Researcher: The target is a type II toxin-antitoxin system RelE/ParE family toxin from Hymenobacter.

Target sequence: MVQVRWTSGAPEELAQVRDYARQLSPKYAEQLIERLIERTDALVNFIRLGRIVPEYGDAAVRELLDGRYRIMYEIVSEERVDIIHIHSTAKPLPDRE

Starting nanobody, numbered sequentially: QVQLQESGGGLVQAGGSLRLSCAASGRISINYVLGWFRQAPGKEREFVAAVDWSGGTTYNADSVKGRFTISRDNAKNTVSLQMNSLKPEDTAVYYCAAGIGESYLEKTYFYWGQGTQVTVSS

Backbone model:
């Protein structure tokens, strides 16, 4: 069974998504956060489900798409993936370096 | 969905002990940190203690170190807080919470229970 971990700044990025969405609707924010977390459930069984992030060109760095949000993760091993970013498609990705 | 329900709150004399329990149900990910926060009247909610999903790593706020012990029983999907040497300052509503990642900041806890009242009389 694969471990799915939320690492680096990803938990805080999810909280920022929630806080912004709450300004529109608290109910929408709760549904959005639940949906984003649930999207990562499939990685427990299928670590390569997400596509390779085009900007990075690294087969170990992948993403799941959910509406305007990119859920970026790194395959650390065959038994562990790390959720490393939650990113809105309206913002450019930072350089990896 | 994660659902959390606290139990074990009540009235206790200063110096006494109380054990809180939290039953977690629903889609519990192996990556959730389970923890306790508390809120005294007129104060902001504050972190008390947390334990990772394995039960191996625990964290305590400085104000409760040596007095409170958090533990987790994954077979029963419960987290408990053993509170010893209670002080009137520990009087608060205690909330069970589930968080994502290893942060102990309240904003990274996305699921919360209803709260249970703990009152410590002098």
């Amino acid at each position: 069974m694969v471990q799915v971990r939320w690492t680096s700044g990803a938990p805080e990025e999810l909280a920022q998504v929630r806080d912004y969405a709450r300004q529109l609707s608290p109910k929408y924010a709760e549904q959005l956060i639940e949906r984003l977390i649930e999207r990562t459930d499939a990685l427990v069984n299928f670590i390569r489900l997400g596509r390779i992030v085009p900007e990075y060109g690294d087969a170990a760095v992948r993403e799941l798409l959910d509406g305007r949000y990119r859920i970026m993760y790194e395959i650390v091993s065959e038994e562990r993936v790390d959720i490393i970013h939650i990113h809105s498609t309206a913002k450019p990705l930072p350089d990896r370096e | 969905q994660v659902q959390l329900q606290e139990s074990g709150g009540g009235l206790v004399q200063a110096g006494g002990s109380l054990r809180l329990s939290c039953a977690a149900s629903g889609r519990i990910s192996i990556n959730y940190v389970l923890g306790w926060f508390r809120q005294a009247p007129g104060k902001e909610r504050e972190f008390v203690a947390a334990v990772d999903w394995s039960g191996g790593t625990t964290y305590n706020a400085d104000s409760v170190k040596g007095r409170f012990t958090i533990s987790r029983d994954n077979a029963k999907n419960t987290v408990s807080l053993q509170m010893n040497s209670l002080k009137p300052e520990d009087t608060a509503v205690y909330y069970c919470a589930a968080g994502i990642g290893e942060s102990y900041l309240e904003k990274t806890y996305f699921y919360w229970g209803q709260g249970t009242q703990v009152t410590v009389s002098s």

Modeller: All structures and binding effects here are computed, not measured.

Researcher: Tag the design with G101M and L105Y, both in CDR3: better, worse or tie?

Modeller: Predicted worse than the start. Met101 rests against target Pro11, which glycine only grazed, while position 105 stays marginal. The binder's Lys107 and Thr108 lose their hold on target Glu12, so the added bulk may displace the loop.

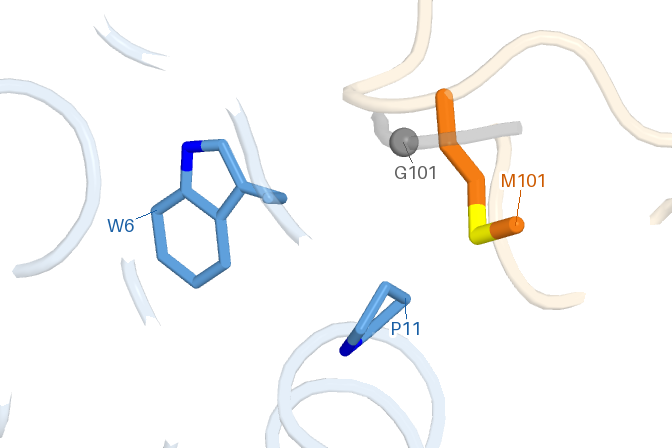
G101M beside target Trp6 and Pro11, with the old side chain gray, the new orange and target residues blue. These views use one predicted model apiece and draw its polar contacts as dashes; only those that persist from model to model count as bonds in the text.

Researcher: Is binding gained or reduced with G101P alone?

Modeller: Reduced, in the prediction. Proline meets target Trp6, but binder Thr108 again leaves target Glu12. The loop may need glycine's small size or flexibility.

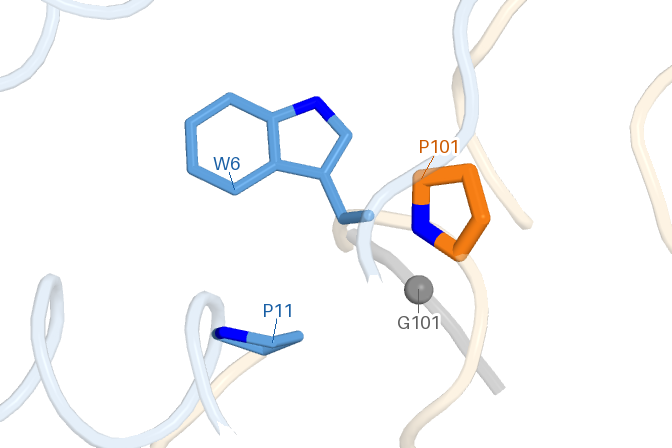
G101P with target Trp6 and Pro11.

Researcher: Are K107R and T108V, in CDR3, neutral for binding?

Modeller: No, they are predicted to help, and this becomes the current lead. Lysine lay against target Glu12 and Ala15; arginine forms salt bridges with Glu12 and Asp19 and keeps the backbone hydrogen bond to Arg18, despite their like charges. Valine gives up Glu12 but keeps Pro11, a suitably nonpolar partner. Either edit could be responsible.

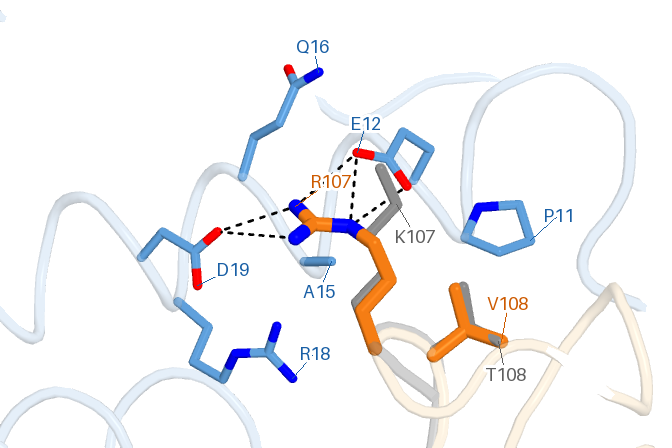
K107R and T108V with target Pro11, Glu12, Arg18 and Asp19.

Researcher: Classify I30M in CDR1 with R107N and Y109L: enhancing, neutral or detrimental?

Modeller: Strongly detrimental to predicted affinity. Asn107 keeps the backbone bond to target Arg18 but, being short and uncharged, loses the salt bridges, a plausible cause. Met30 loses isoleucine's faint contact with the target's first residues, and position 109 still just brushes Arg18.

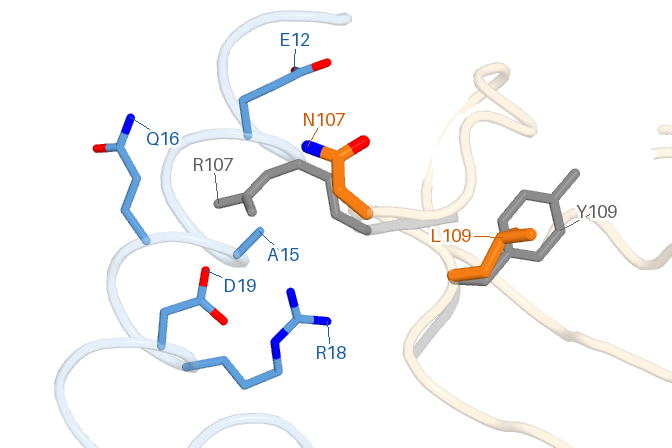
R107N and Y109L with target Glu12, Arg18 and Asp19.

Researcher: Does I30S improve or worsen binding?

Modeller: It worsens modelled binding. Isoleucine skimmed target Val2, Gln3 and Val4; serine only skims Val44. Those valines may prefer a branched, hydrophobic neighbour, though the contacts are faint.

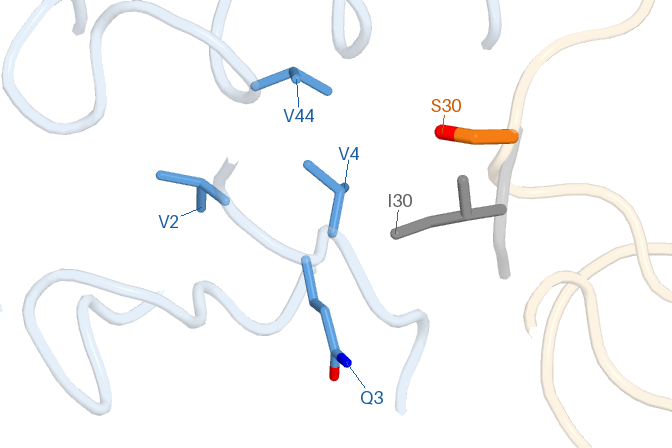
I30S with target Val2, Gln3, Val4 and Val44.

Researcher: Better, worse or tie for N31S, next door?

Modeller: Predicted better, so it joins the current lead. Asparagine hydrogen-bonded to the backbone of target Val4, whereas serine makes only light contacts here. Binder Ile30 now settles against target Val4, and Ile100 against Leu14, so the smaller residue may let others fit more closely.

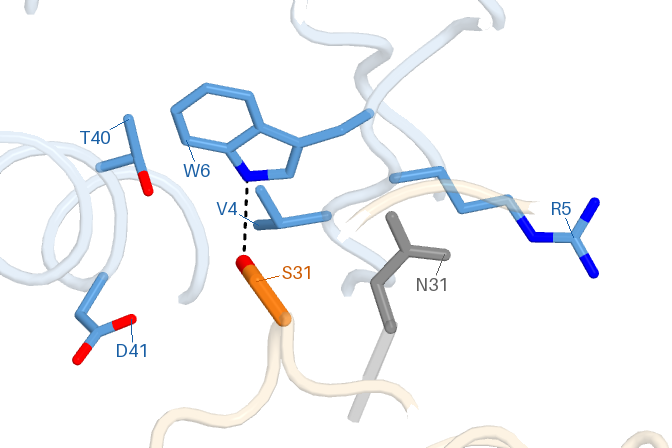
N31S with target Val4, Trp6, Thr40 and Asp41.

Researcher: Is binding gained or reduced with G55T in CDR2?

Modeller: Sharply reduced, by prediction, and the nanobody docks differently. Glycine only grazed target Gln3, and threonine has no stable partner. Perhaps the loop needs a backbone shape that glycine permits.

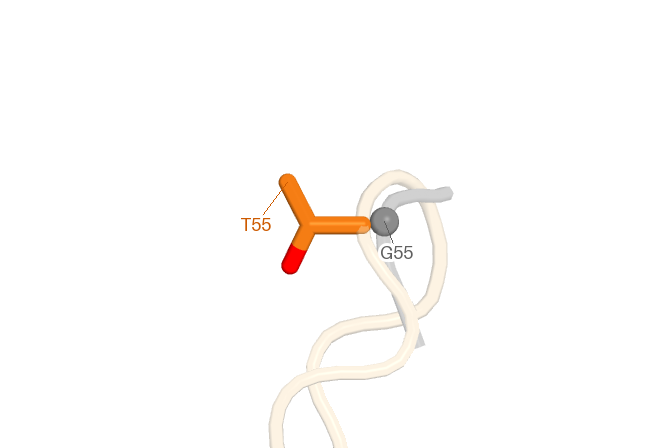
G55T, with the old binder overlaid on the new pose and no target residue close enough to draw.

Researcher: Is F110L, in CDR3, a neutral change?

Modeller: No, it is predicted to be very detrimental. Phenylalanine lies against target Leu14, Ala15, Arg18 and Ile33, and leucine retains only Arg18 and Ile33. Binder Arg107 also loses its salt bridge to target Asp19. Leucine probably underfills this largely hydrophobic site.

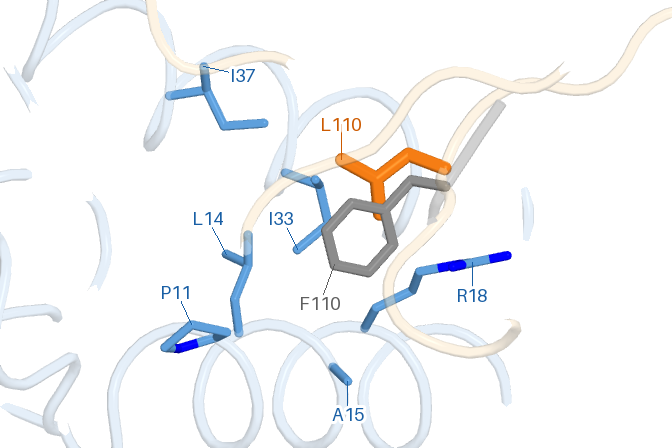
F110L with target Leu14, Ala15, Arg18 and Ile33.

Researcher: How would you classify S31Q, I100L and V108T together?

Modeller: About neutral for predicted affinity, so the current lead stays. Gln31 adds hydrogen bonds to target Trp6, Thr40 and Asp41. In CDR3, Leu100 keeps target Trp6 but trades Pro11 and Leu14 for Ile37, while Thr108 holds Pro11 as valine did. Gains and losses may cancel.

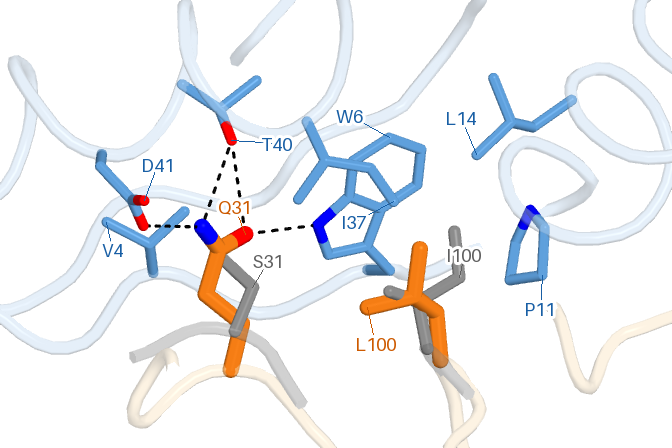
S31Q and I100L with target Trp6, Leu14, Ile37, Thr40 and Asp41.

Researcher: Do G101S, V108I and F110W improve or worsen binding?

Modeller: They greatly worsen predicted binding. Ser101 gains contact with target Pro11, and Ile108 maintains it. Trp110 keeps target Leu14, Arg18 and Ile33 but loses Ala15. The larger ring may fit poorly, though replacing Gly101 is also suspect.

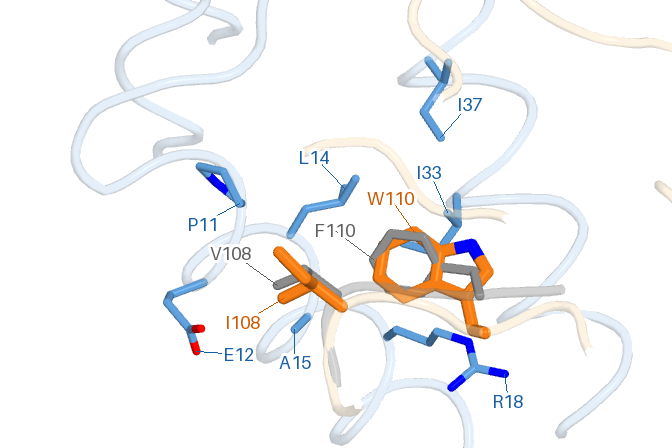
F110W and V108I with target Pro11, Leu14, Ala15, Arg18 and Ile33.

Researcher: Which tag does T57S in CDR2 get?

Modeller: A predicted tie, and it isn't kept. Neither residue holds the target steadily. Binder Tyr32 and Tyr111 gain hydrogen bonds to target Glu34 without evident benefit.

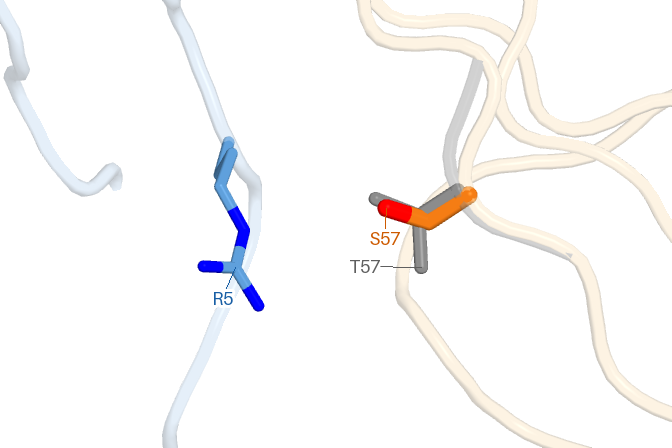
T57S with target Arg5.

Researcher: Is binding gained or reduced when G55T comes with E102Y in CDR3?

Modeller: Predicted binding is greatly reduced, and the pose changes. Thr55 again finds no partner. Tyr102 gives up glutamate's salt bridge to target Arg5 and only brushes Arg18 and Arg22. G55T alone was already damaging, so the salt bridge's value remains unclear.

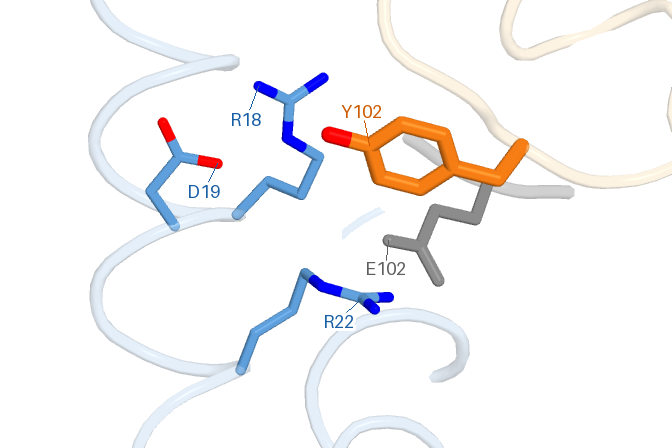
E102Y with target Arg18, Asp19 and Arg22, the old binder overlaid on the new pose.

Researcher: Are Y32F, Y59V and Y109F, one in each CDR, neutral?

Modeller: No, they are predicted to be beneficial, and enter the current lead. Phe32 keeps tyrosine's contact with target Ile37, which needs no hydroxyl. Val59 drops a faint contact with target Arg5, and Phe109 still grazes Arg18. Binder Arg107 regains its backbone bond to Arg18, but the contacts don't clearly explain the gain or single out an edit.

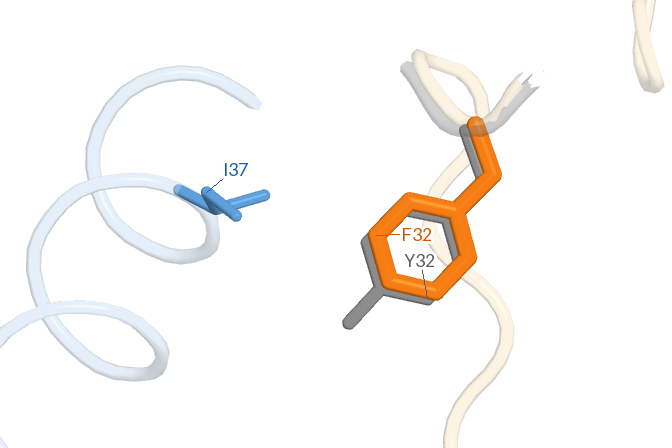
Y32F with target Ile37.

Researcher: On this background, is G55T enhancing, neutral or detrimental?

Modeller: Severely detrimental in the model, again with a different pose. Neither glycine nor threonine has steady target contact here, which suggests an effect on the binder's own shape.

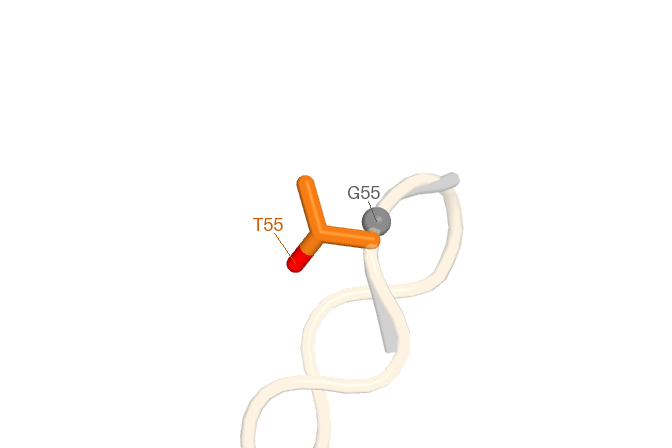
G55T, the old binder overlaid on the new pose, with no target residue within drawing range.

Researcher: Can you tell me whether I100L with F109Y improves or worsens binding?

Modeller: Predicted binding is much worse, and the binder shifts. Ile100 contacted target Trp6, Pro11 and Leu14; leucine sits by Leu14, Ala15 and Arg18. Tyr109 loses even the slight touch on Arg18. Both residues were tolerated earlier, so context probably matters.

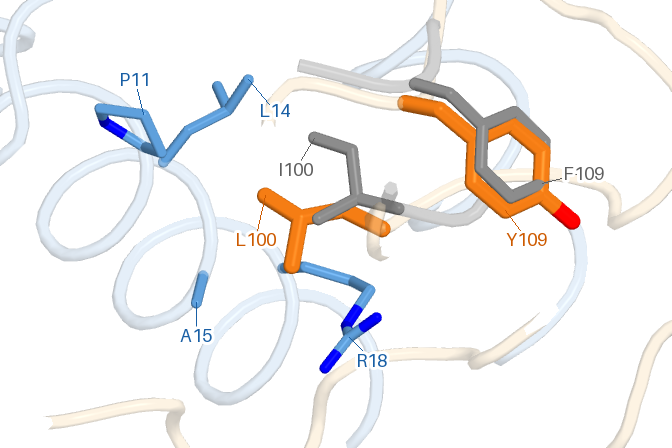
I100L and F109Y with target Pro11, Leu14, Ala15 and Arg18, the old binder overlaid on the new pose.

Researcher: Tag R27H with S29A, both in CDR1.

Modeller: Predicted far worse. Arg27 formed salt bridges with target Glu38 and Asp41. Histidine still touches Glu38 and hydrogen-bonds to Asp41, but is mostly uncharged. Ala29 loses serine's hydrogen bond to Asp41. This acidic patch seems to want both charge and hydrogen-bond donors.

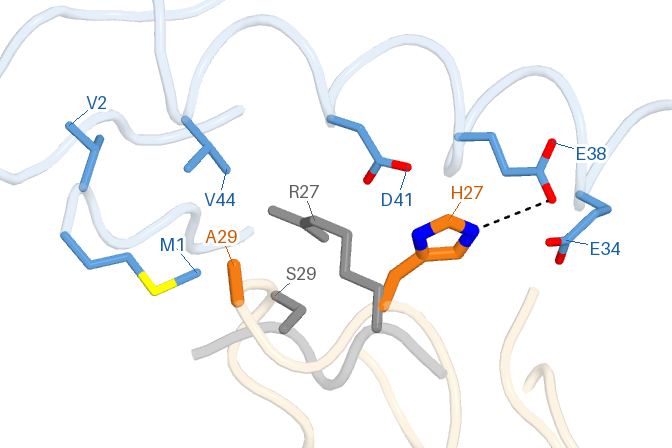
R27H and S29A with target Glu38 and Asp41, the old binder overlaid on the new pose.

Researcher: Is binding gained or reduced with R27K, G101Y and Y111W?

Modeller: Heavily reduced, as modelled. Lys27 stays positive but loses arginine's salt bridges, only grazing target Glu38. In CDR3, Tyr101 presses against target Trp6 and Pro11, and Trp111 turns light contacts with Ile33, Glu34 and Ile37 into firm ones, adding a hydrogen bond to Glu30. Those additions apparently can't offset the losses, which include binder Glu102's salt bridge to target Arg5.

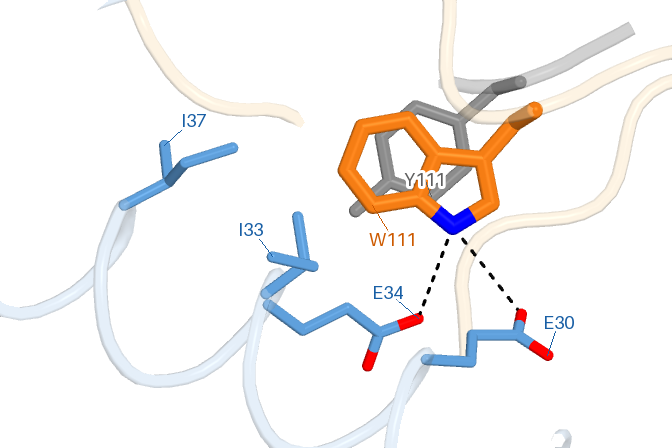
Y111W with target Glu30, Ile33, Glu34 and Ile37.

Researcher: Is S29D, with D52R in CDR2, neutral?

Modeller: No, the pair is predicted to be highly detrimental, and the pose changes. Asp29 loses serine's bond to target Asp41, possibly through charge repulsion, and ends up beside Glu12. Asp52 had no steady partner, while Arg52 lands near the like charge of target Arg22.

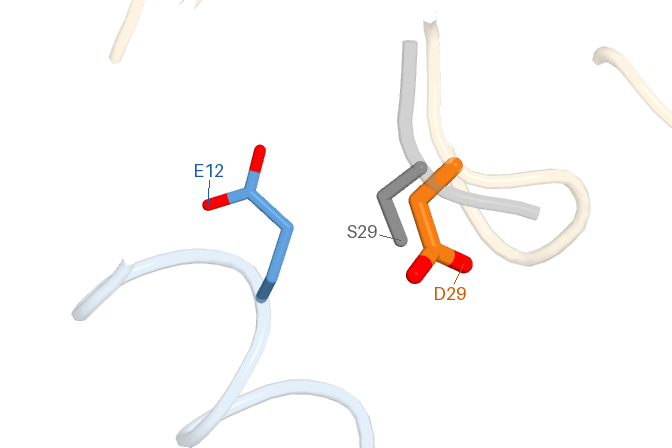
S29D with target Glu12, the old binder overlaid on the new pose.

Researcher: Which design is best overall?

Modeller: The one carrying N31S, Y32F, Y59V, K107R, T108V and Y109F. It is predicted to bind far better than the start, with a confidently modelled interface.

Final sequence: QVQLQESGGGLVQAGGSLRLSCAASGRISISFVLGWFRQAPGKEREFVAAVDWSGGTTVNADSVKGRFTISRDNAKNTVSLQMNSLKPEDTAVYYCAAGIGESYLERVFFYWGQGTQVTVSS

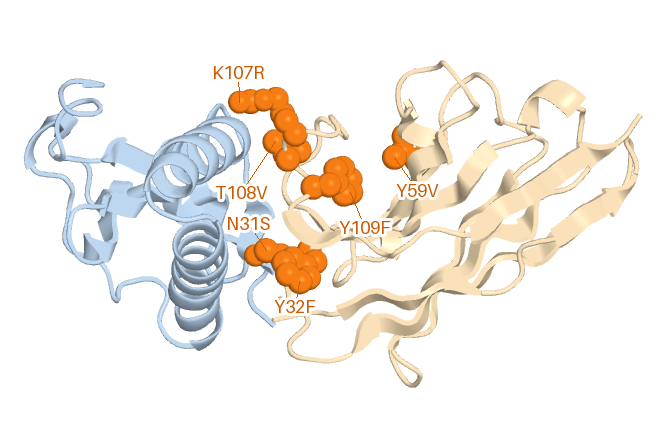
The final complex, target pale blue and binder pale orange, with side chains that differ from the start as orange spheres.

Researcher: What does this target want from a binder?

Modeller: The predictions favor hydrophobic side chains of the right size: Phe110 against target Leu14, Ala15, Arg18 and Ile33, Ile100 against Trp6, Pro11 and Leu14, Val108 at Pro11, Phe32 at Ile37, and Ile30 at Val4 and Val44.

Around these, they favor binder Arg27 and Ser29 at the acidic patch of target Glu38 and Asp41, a small Ser31 bonding to the target's Val4 backbone, and Glu102 opposite Arg5. Arginine is also favored at binder position 107, though in the final model it keeps the backbone bond to target Arg18 without the earlier salt bridges.

They argue against replacing binder Gly55 or Gly101, resizing Phe110, or placing like charges together. Extra contacts alone don't assure better predicted binding.